A binder for this site on an RsiV family protein from Bacillales has to meet two kinds of surface at once. Strands carry nonpolar side chains mixed with small polar ones, while the neighboring loops present methionines, aromatic rings, charges and backbone groups. The chemical problem is to cover the nonpolar parts without leaving polar groups stripped of water and short of a partner.

The target sequence is: MFHSINQQGYFQLGKTEVSSHYEIKNNQRGILSLTLSNFANMFPMAHPIDNLTSLTTDIRTGKIYQLKDLFKPNSPYVERISEHIKVQIKQRNLPLFKEFESIRPNQDFHIADKALIIFFQRYEIGPRPLGYPMFPISIYDLEDIIEEEGRLEL

The starting binder, a 74-residue minibinder with two helices, is: QSESVLSVILRELRDANEIFVESAEKPEKIPEEAFKKARERGASEEELEELEEKLQREFVELFREMREEFRRRQ

Predicted complex (target, then binder):
């Protein structure tokens, strides 16, 4: 077992060792949001490959939310979120590979209480020590473009 | 009639895990051959570190692409 707390498991693929675990990030107001960490040691690399997957669902219907589903149709959510992230990058003085311009329309996210947590994979925007760069954005700051019938409504 | 929310969540987690495992198993992405070739051509330790970073970034992109493709088929 490669995790001190392991709810999912571990198995061996020849020389490659794979492990996984999950964490609940939100279980409030009918929204369940969680992450799944995957980790693989691949010979002869010095560091594992890893990935962070998120899943956000409406616990009443089972709907799986894409990022766009949180916002009103045709809203400028990509631009609005990207501007918040640019401010945070500057404030935190993050060492990125290149200047950050924009999120993807389907950028990774999870929900934590009343925050939208936008995140990137390791290496996606900066070097390995950044881990998974994460950018919390208050749902209140996006209130005007949030879908009124969505579970994020305040 | 409708699938439970727990069943939906468990299937999504299983699918994501299986896709990650598949991306780690693909022969053309196995780092051992890449490092062997680099060493045979006299790569420095710094060049091997750069190779690892390059491979790591390629795996990140591969997994993202495979997840998106899988979701399009759903």
């Amino acid at each position: 077992m490669f995790h001190s707390i392991n709810q999912q498991g571990y198995f061996q693929l020849g020389k490659t060792e794979v492990s996984s675990h999950y964490e609940i990030k939100n279980n409030q107001r009918g929204i369940l949001s969680l992450t799944l960490s995957n980790f693989a040691n691949m010979f002869p690399m010095a560091h594992p490959i890893d990935n962070l997957t998120s899943l956000t669902t409406d616990i009443r219907t089972g709907k799986i939310y894409q990022l766009k589903d949180l916002f009103k149709p045709n809203s400028p959510y990509v631009e609005r979120i990207s501007e918040h992230i640019k401010v945070q990058i500057k404030q935190r003085n993050l060492p990125l590979f290149k200047e950050f311009e924009s999120i993807r329309p389907n950028q990774d996210f999870h929900i934590a209480d009343k925050a939208l947590i936008i995140f990137f994979q390791r290496y996606e925007i900066g070097p390995r020590p950044l881990g998974y760069p994460m950018f919390p954005i208050s749902i209140y700051d996006l209130e005007d473009i949030i879908e009124e019938e969505g579970r994020l409504e305040l | 009639q409708s699938e439970s929310v727990l069943s939906v969540i468990l299937r999504e987690l299983r699918d994501a895990n299986e896709i990650f495992v598949e991306s780690a198993e693909k022969p053309e992405k196995i780092p051992e051959e890449a490092f062997k070739k680099a060493r045979e051509r006299g790569a420095s330790e710094e060049e091997l570190e750069e190779l690892e970073e390059k491979l790591q970034r390629e795996f990140v992109e591969l997994f993202r692409e495979m997840r998106e493709e899988f979701r399009r088929r759903q």

All structures and binding effects here come from computation, and none is measured in an experiment. Each design mutates the best design so far and is compared with it. Mutations always refer to the binder, and target residues are identified as such.

## Design 1: A16K/Q56I

Binder A16 only grazes target L36, N38 and T53, while binder Q56 hydrogen-bonds to the backbone of target H47 and P48 and rests on target I49 and Y123. The pair of mutations is predicted to be damaging. K16 finds the backbone of target S54, and I56 lies against target M45, H47 and Y123. Isoleucine cannot replace the amide's hydrogen bonds, a plausible cost, although the lysine may also contribute.

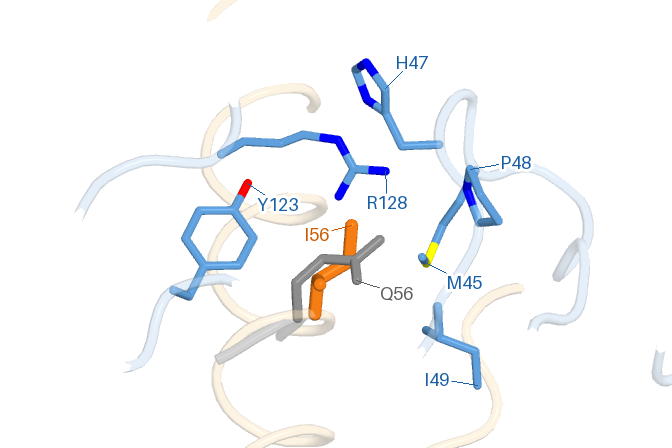
Q56I with the old side chain in gray, the new one in orange, and target residues including M45, H47, P48 and Y123 in blue. Here and below, any dashes link polar atoms that lie close in one sampled model; some don't hold up in repeat predictions, and the text doesn't count them.

## Design 2: E52D/E68D

Binder E52 lies on target M45 and A46 and hydrogen-bonds to the backbone of A46 and H47; binder E68 hydrogen-bonds to target N106. The calculation disfavors shortening the two acids. D68 keeps its partner, but D52 no longer reaches H47, and binder Q56 loses its backbone bonds in favor of target Y123 and R128. Charge is unchanged, so reach is the likelier issue.

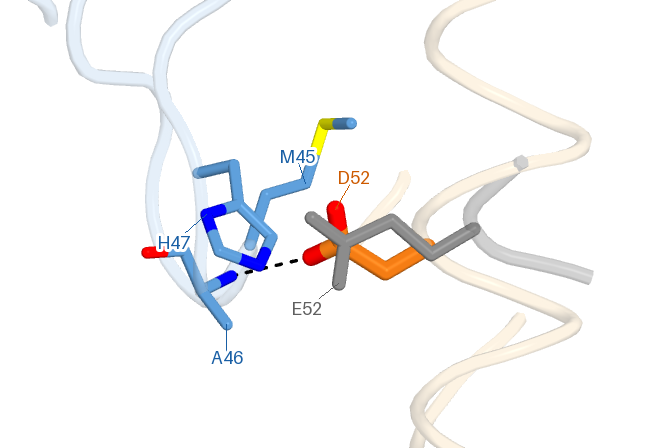
E52D beside target M45, A46 and H47.

## Design 3: F35N/R57K

Binder F35 covers target P44 and M45, and binder R57 leans on target F97 and Y123. These mutations are predicted to diminish binding sharply. N35 retains only P44 and K57 only Y123, while binder Q56 swings toward target D50. Both a phenyl ring and a guanidinium offer flat faces for packing, and losing either could underlie the decline.

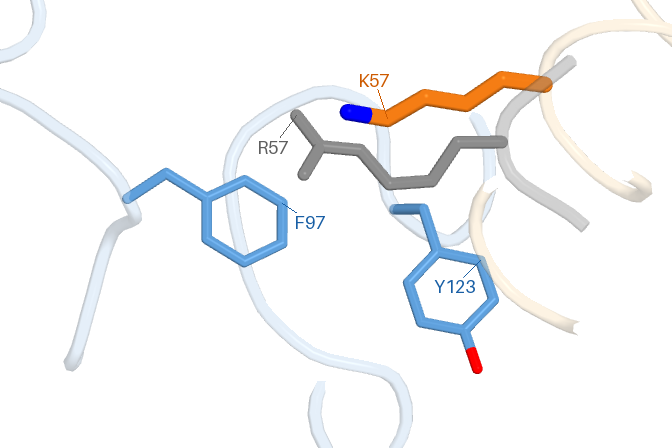
R57K beside target F97 and Y123.

## Design 4: E25P

Binder E25, in the first helix, rests against target L13. Proline here is predicted to be damaging. P25 gives up that contact and merely brushes target M42. With its rigid ring and no backbone NH, proline may also strain the helix.

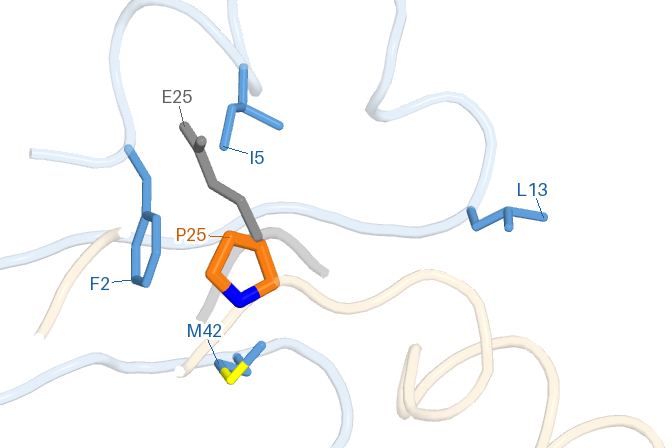
E25P with target F2, I5, L13 and M42.

## Design 5: A24Y/E32V

Binder A24 makes only glancing contact with target M42 and I49, whereas binder E32 forms a salt bridge with target K15 and touches target F43. The pair is predicted to be tolerated, with no clear gain, so the starting binder remains the best design so far. The pose shifts, placing Y24 on target L13 and V32 on target M42 and M45. New nonpolar contact may offset the missing salt bridge.

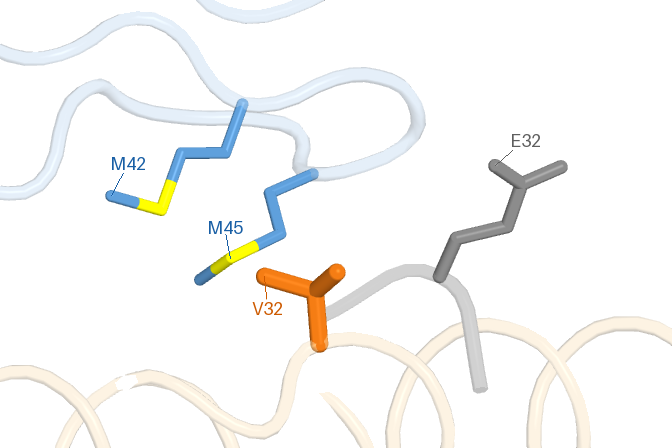
E32V near target M42 and M45, with the old binder superimposed on the new pose.

## Design 6: E12F

Binder E12 lies against L55 on the target's strands. Phenylalanine is predicted to boost binding, and E12F is carried forward. The ring spreads over target L34, L36, T53, S54 and L55, and binder V8 and I9 adjust their contacts beside it. A carboxylate is costly to dehydrate against leucines, whereas an aromatic ring benefits from burial, which probably explains the gain.

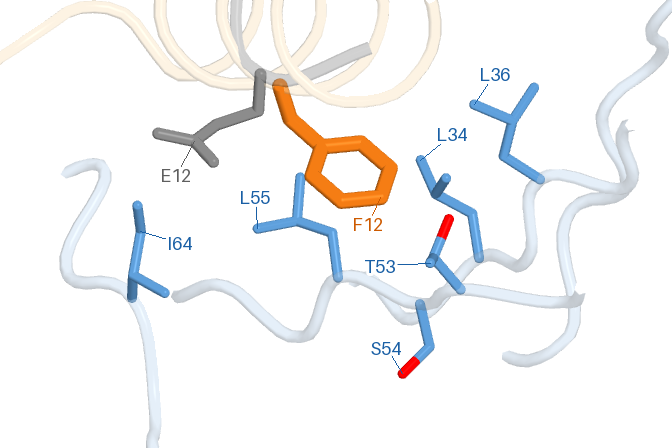
E12F with target L34, L36, T53, S54, L55 and I64.

## Design 7: E25V/F59K

Binder E25 touches target L13, and binder F59 sits against target M42, M45 and I49. Predicted binding is essentially unchanged, and neither mutation is kept. V25 moves to target T16, while K59 holds only I49, perhaps through its methylene groups. New contacts from the second helix to target H47 and F97 may compensate. Position 25 apparently does not require glutamate.

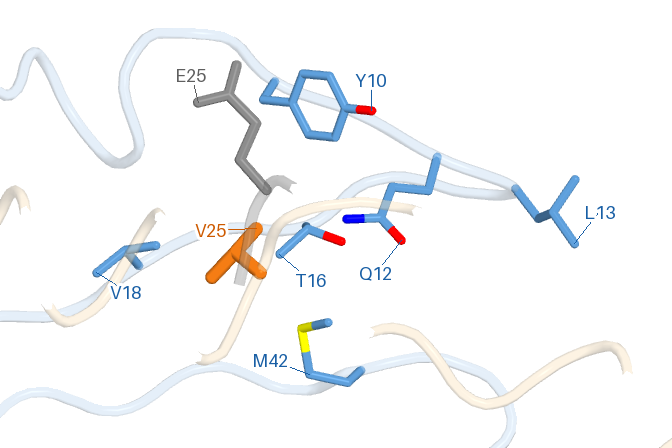
E25V among target residues including L13, T16, V18 and M42.

## Design 8: A24E/E32K

Binder A24 lies at the fringe of target A40, M42 and I49, and binder E32 pairs with target K15 and touches target F43. The calculation strongly disfavors this combination. E24 finds no lasting partner, and K32 only skims target F43 and P44. Since valine at 32 also gives up the salt bridge, the likelier trouble is the new charges: an acid near a nonpolar patch, a lysine near target K15, or both.

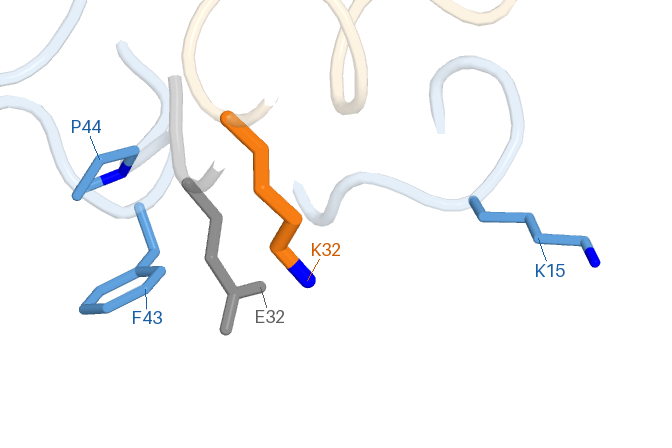
E32K with target K15, F43 and P44.

## Design 9: A16L/F59V

Binder A16 has slight contact with target L36, N38 and T53, while binder F59 meets target M42, M45 and I49. Together the mutations are predicted to be severely damaging. L16 settles on target L36, V59 keeps only I49, and binder V8 loses target L55, G62 and I64. K59 also leaves both methionines without an overall penalty, so that loss alone is a poor explanation. Leucine may crowd the first helix, or the branched valine may suit the second poorly.

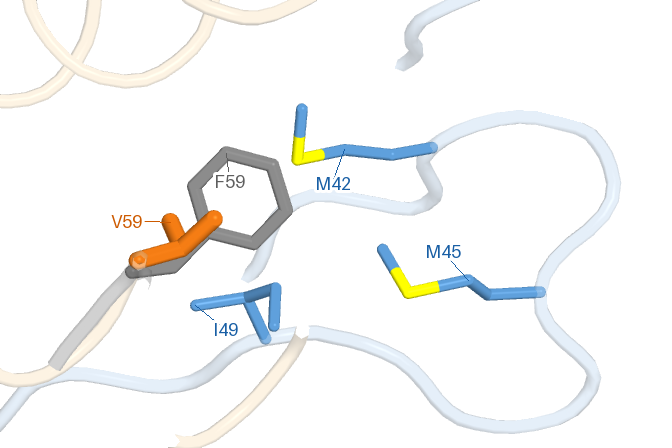
F59V beside target M42, M45 and I49.

## Design 10: Q56F/R71K

Binder Q56 hydrogen-bonds to the backbone of target H47 and P48, and binder R71 scarcely reaches target Q66. The changes are predicted to diminish binding. K71 makes no persistent contact, while F56 fits among target M45, I49, D50, R122 and Y123. As with isoleucine, nonpolar contact comes at the expense of hydrogen bonds. This suggests a preference for a polar group at 56, though neither design isolates it.

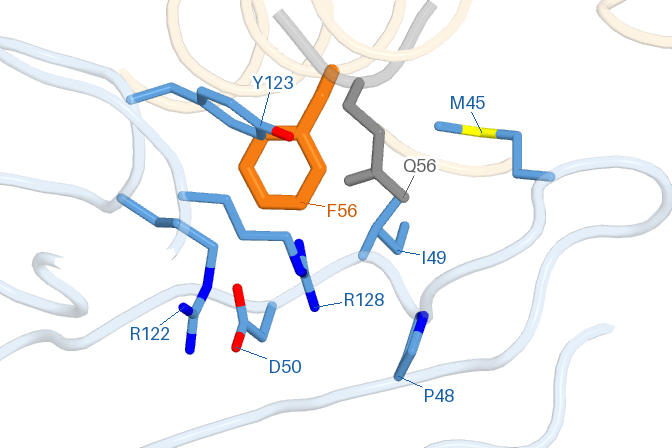
Q56F among target residues including M45, P48, I49, D50, R122 and Y123.

## Design 11: E52W

Binder E52 rests on target M45 and A46 and bonds to the backbone of A46 and H47. Tryptophan is strongly disfavored by the calculation. W52 lies against the same loop without those hydrogen bonds, and binder E32, F35 and L55 lose contacts with target F43, P44 and M45, respectively. The bulky indole probably both displaces the loop and deprives its backbone of an acceptor.

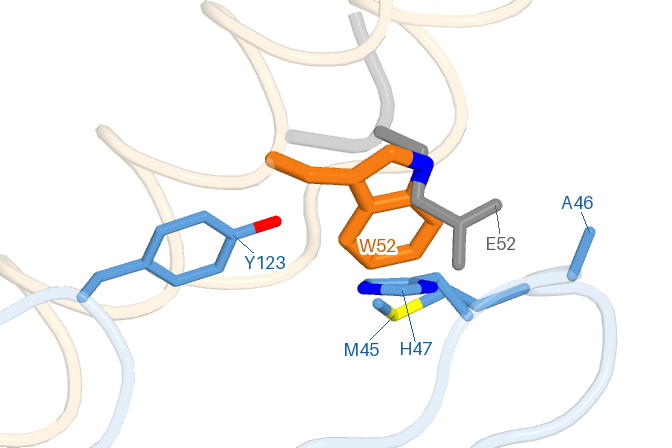
E52W with target M45, A46, H47 and Y123.

## Design 12: E32L/F63E

Binder E32 engages target K15 and F43, and binder F63 covers target N51 and T53. The calculation finds the pair tolerated, and the best design so far stands. L32 reaches target M45, while E63 hydrogen-bonds to target N51. That polar patch seems able to take a ring or a hydrogen-bonding partner, and the salt bridge at 32 again looks dispensable.

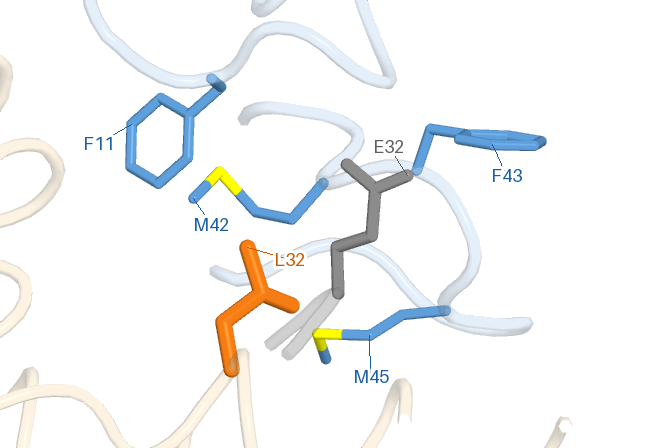
E32L near target F11, M42, F43 and M45, with the old binder overlaid on the new pose.

## Design 13: E28Q/P31A

Binder E28 hovers near target L13 through T16 and M42, and binder P31 lies on target M42 and M45. This pair is predicted to be advantageous, and both mutations join E12F. Q28 rests on M42 and hydrogen-bonds to the backbone of target F43, while A31 preserves the proline's contacts. The gain comes despite the loss of binder E32's salt bridge. A neutral amide may sit more easily by methionine, and alanine may relax the backbone, but their shares cannot be separated.

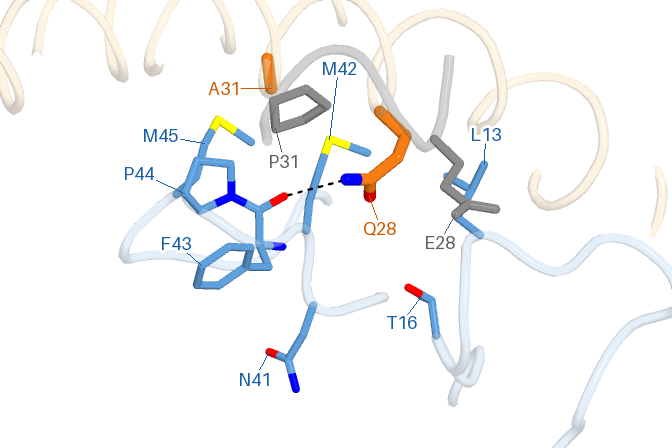
E28Q and P31A with target residues including N41, M42, F43, P44 and M45.

## Design 14: N17R/V60I

Binder N17 hydrogen-bonds to target S20 and N38, and binder V60 touches target Q121 and E124. Enlarging both is predicted to diminish binding. R17 lies on target V18 without the hydrogen bonds, I60 retains only Q121, and binder R64 loses a salt bridge to E124. Arginine probably overshoots the short polar partners that asparagine fits, although isoleucine may share the cost.

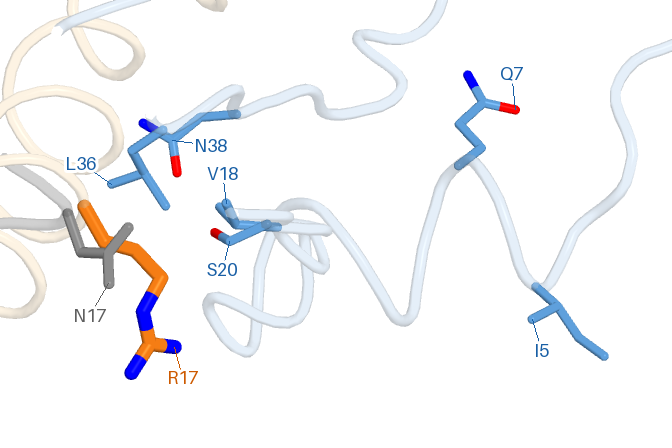
N17R with target residues including V18, S20, L36 and N38.

## Design 15: F20T/R57Y

Binder F20 nestles among target V18, N38, F39, A40, I49, D50 and N51, while binder R57 leans on target F97. The calculation disfavors this design. T20 hydrogen-bonds to N38 but otherwise reaches only V18, and Y57 contacts target F97 and Y123. Because tyrosine maintains aromatic packing, the vacated space at 20 is the more likely cause.

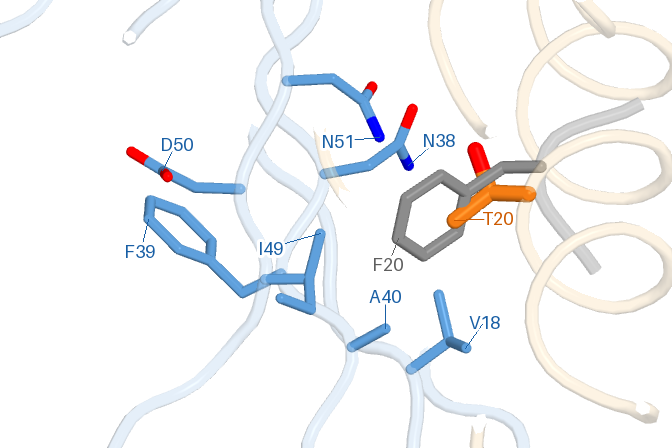
F20T with target V18, N38, F39, A40, I49, D50 and N51.

## Design 16: I9E/R67T

Binder I9 sits on target L32 and L34; binder R67 hydrogen-bonds to target N51 and forms a salt bridge with target D108. The mutations are predicted to be damaging. E9 lies against target L32, L55 and T57, binder V8 loses its neighboring contacts, and T67 only grazes target N51 and T53. Placing a charge among leucines and breaking an ion pair are both credible costs.

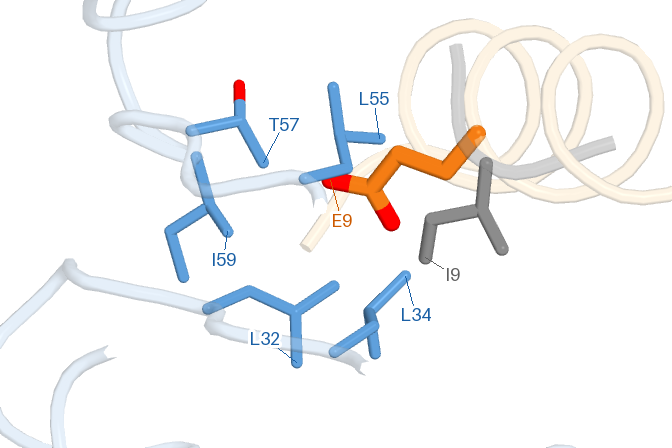
I9E with target L32, L34, L55, T57 and I59.

## Design 17: E40A

Binder E40 has no consistent contact with the target. Alanine is predicted to be tolerated but brings no clear benefit and is not retained. A40 likewise stays clear of the target, so its chemistry probably matters little to recognition.

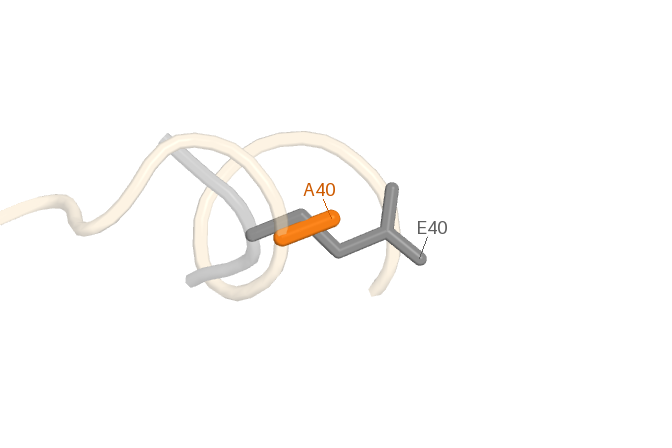
E40A, with no target residue near enough to be drawn.

## Design 18: P27L/E53L

Binder P27 touches target M42, and binder E53 lies against target F97 and Y123. The two leucines are favored by the calculation and are kept. L27 extends across target M42, M45 and I49, while binder A31, F35 and F59 give up contact with M45. L53 meets the same aromatic rings as the glutamate, without its charge. Better nonpolar matching at either site could supply the gain.

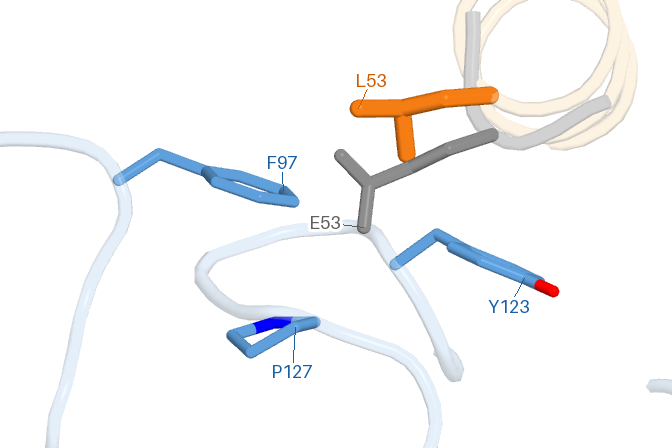
E53L with target F97, Y123 and P127.

## What the predictions favor

Design 18 is the best overall, combining E12F, P27L, E28Q, P31A and E53L. It is predicted to bind far better than the starting binder, with a confidently modelled interface.

Its sequence is: QSESVLSVILRFLRDANEIFVESAEKLQKIAEEAFKKARERGASEEELEELELKLQREFVELFREMREEFRRRQ

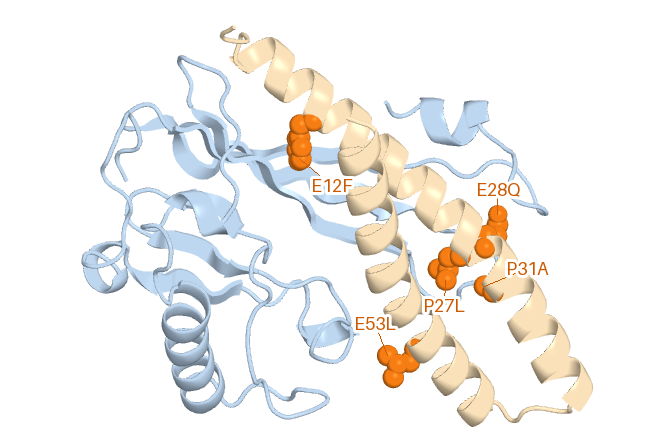
The final complex, with the target in pale blue, the binder in pale orange and side chains that differ from the start as orange spheres.

On the target's strands, the predictions favor nonpolar cover. The clearest case is phenylalanine at binder position 12, over target L34, L36 and L55. Evidence from paired mutations also supports keeping binder I9 against the leucines, F20 between target V18 and I49, and a short hydrogen-bonding residue at 17.

The target loop from M42 to P48 calls for both kinds of chemistry. Binder L27, A31 and F35 cover its nonpolar side chains, while binder Q28, E52 and Q56 meet its backbone. Farther along the interface, leucine at binder 53 and arginine at 57 lie by target F97 and Y123, and binder E61, R64 and R67 pair with target R104, E124 and D108. Most of these assignments rest on combined mutations or on modelled contacts alone.

The calculations argue against proline at binder 25 and tryptophan at 52. Less directly, they discourage shortening E52, making 56 nonpolar, enlarging A16, shrinking F20 or F35, and adding charge at 9 or 24 or a positive charge at 32. Binder position 40 appears permissive, as do 32 toward nonpolar residues and 63 toward glutamate. Overall, the predictions favor nonpolar side chains against leucines, methionines and aromatic rings, with polar groups of the proper reach wherever the target's backbone needs a partner.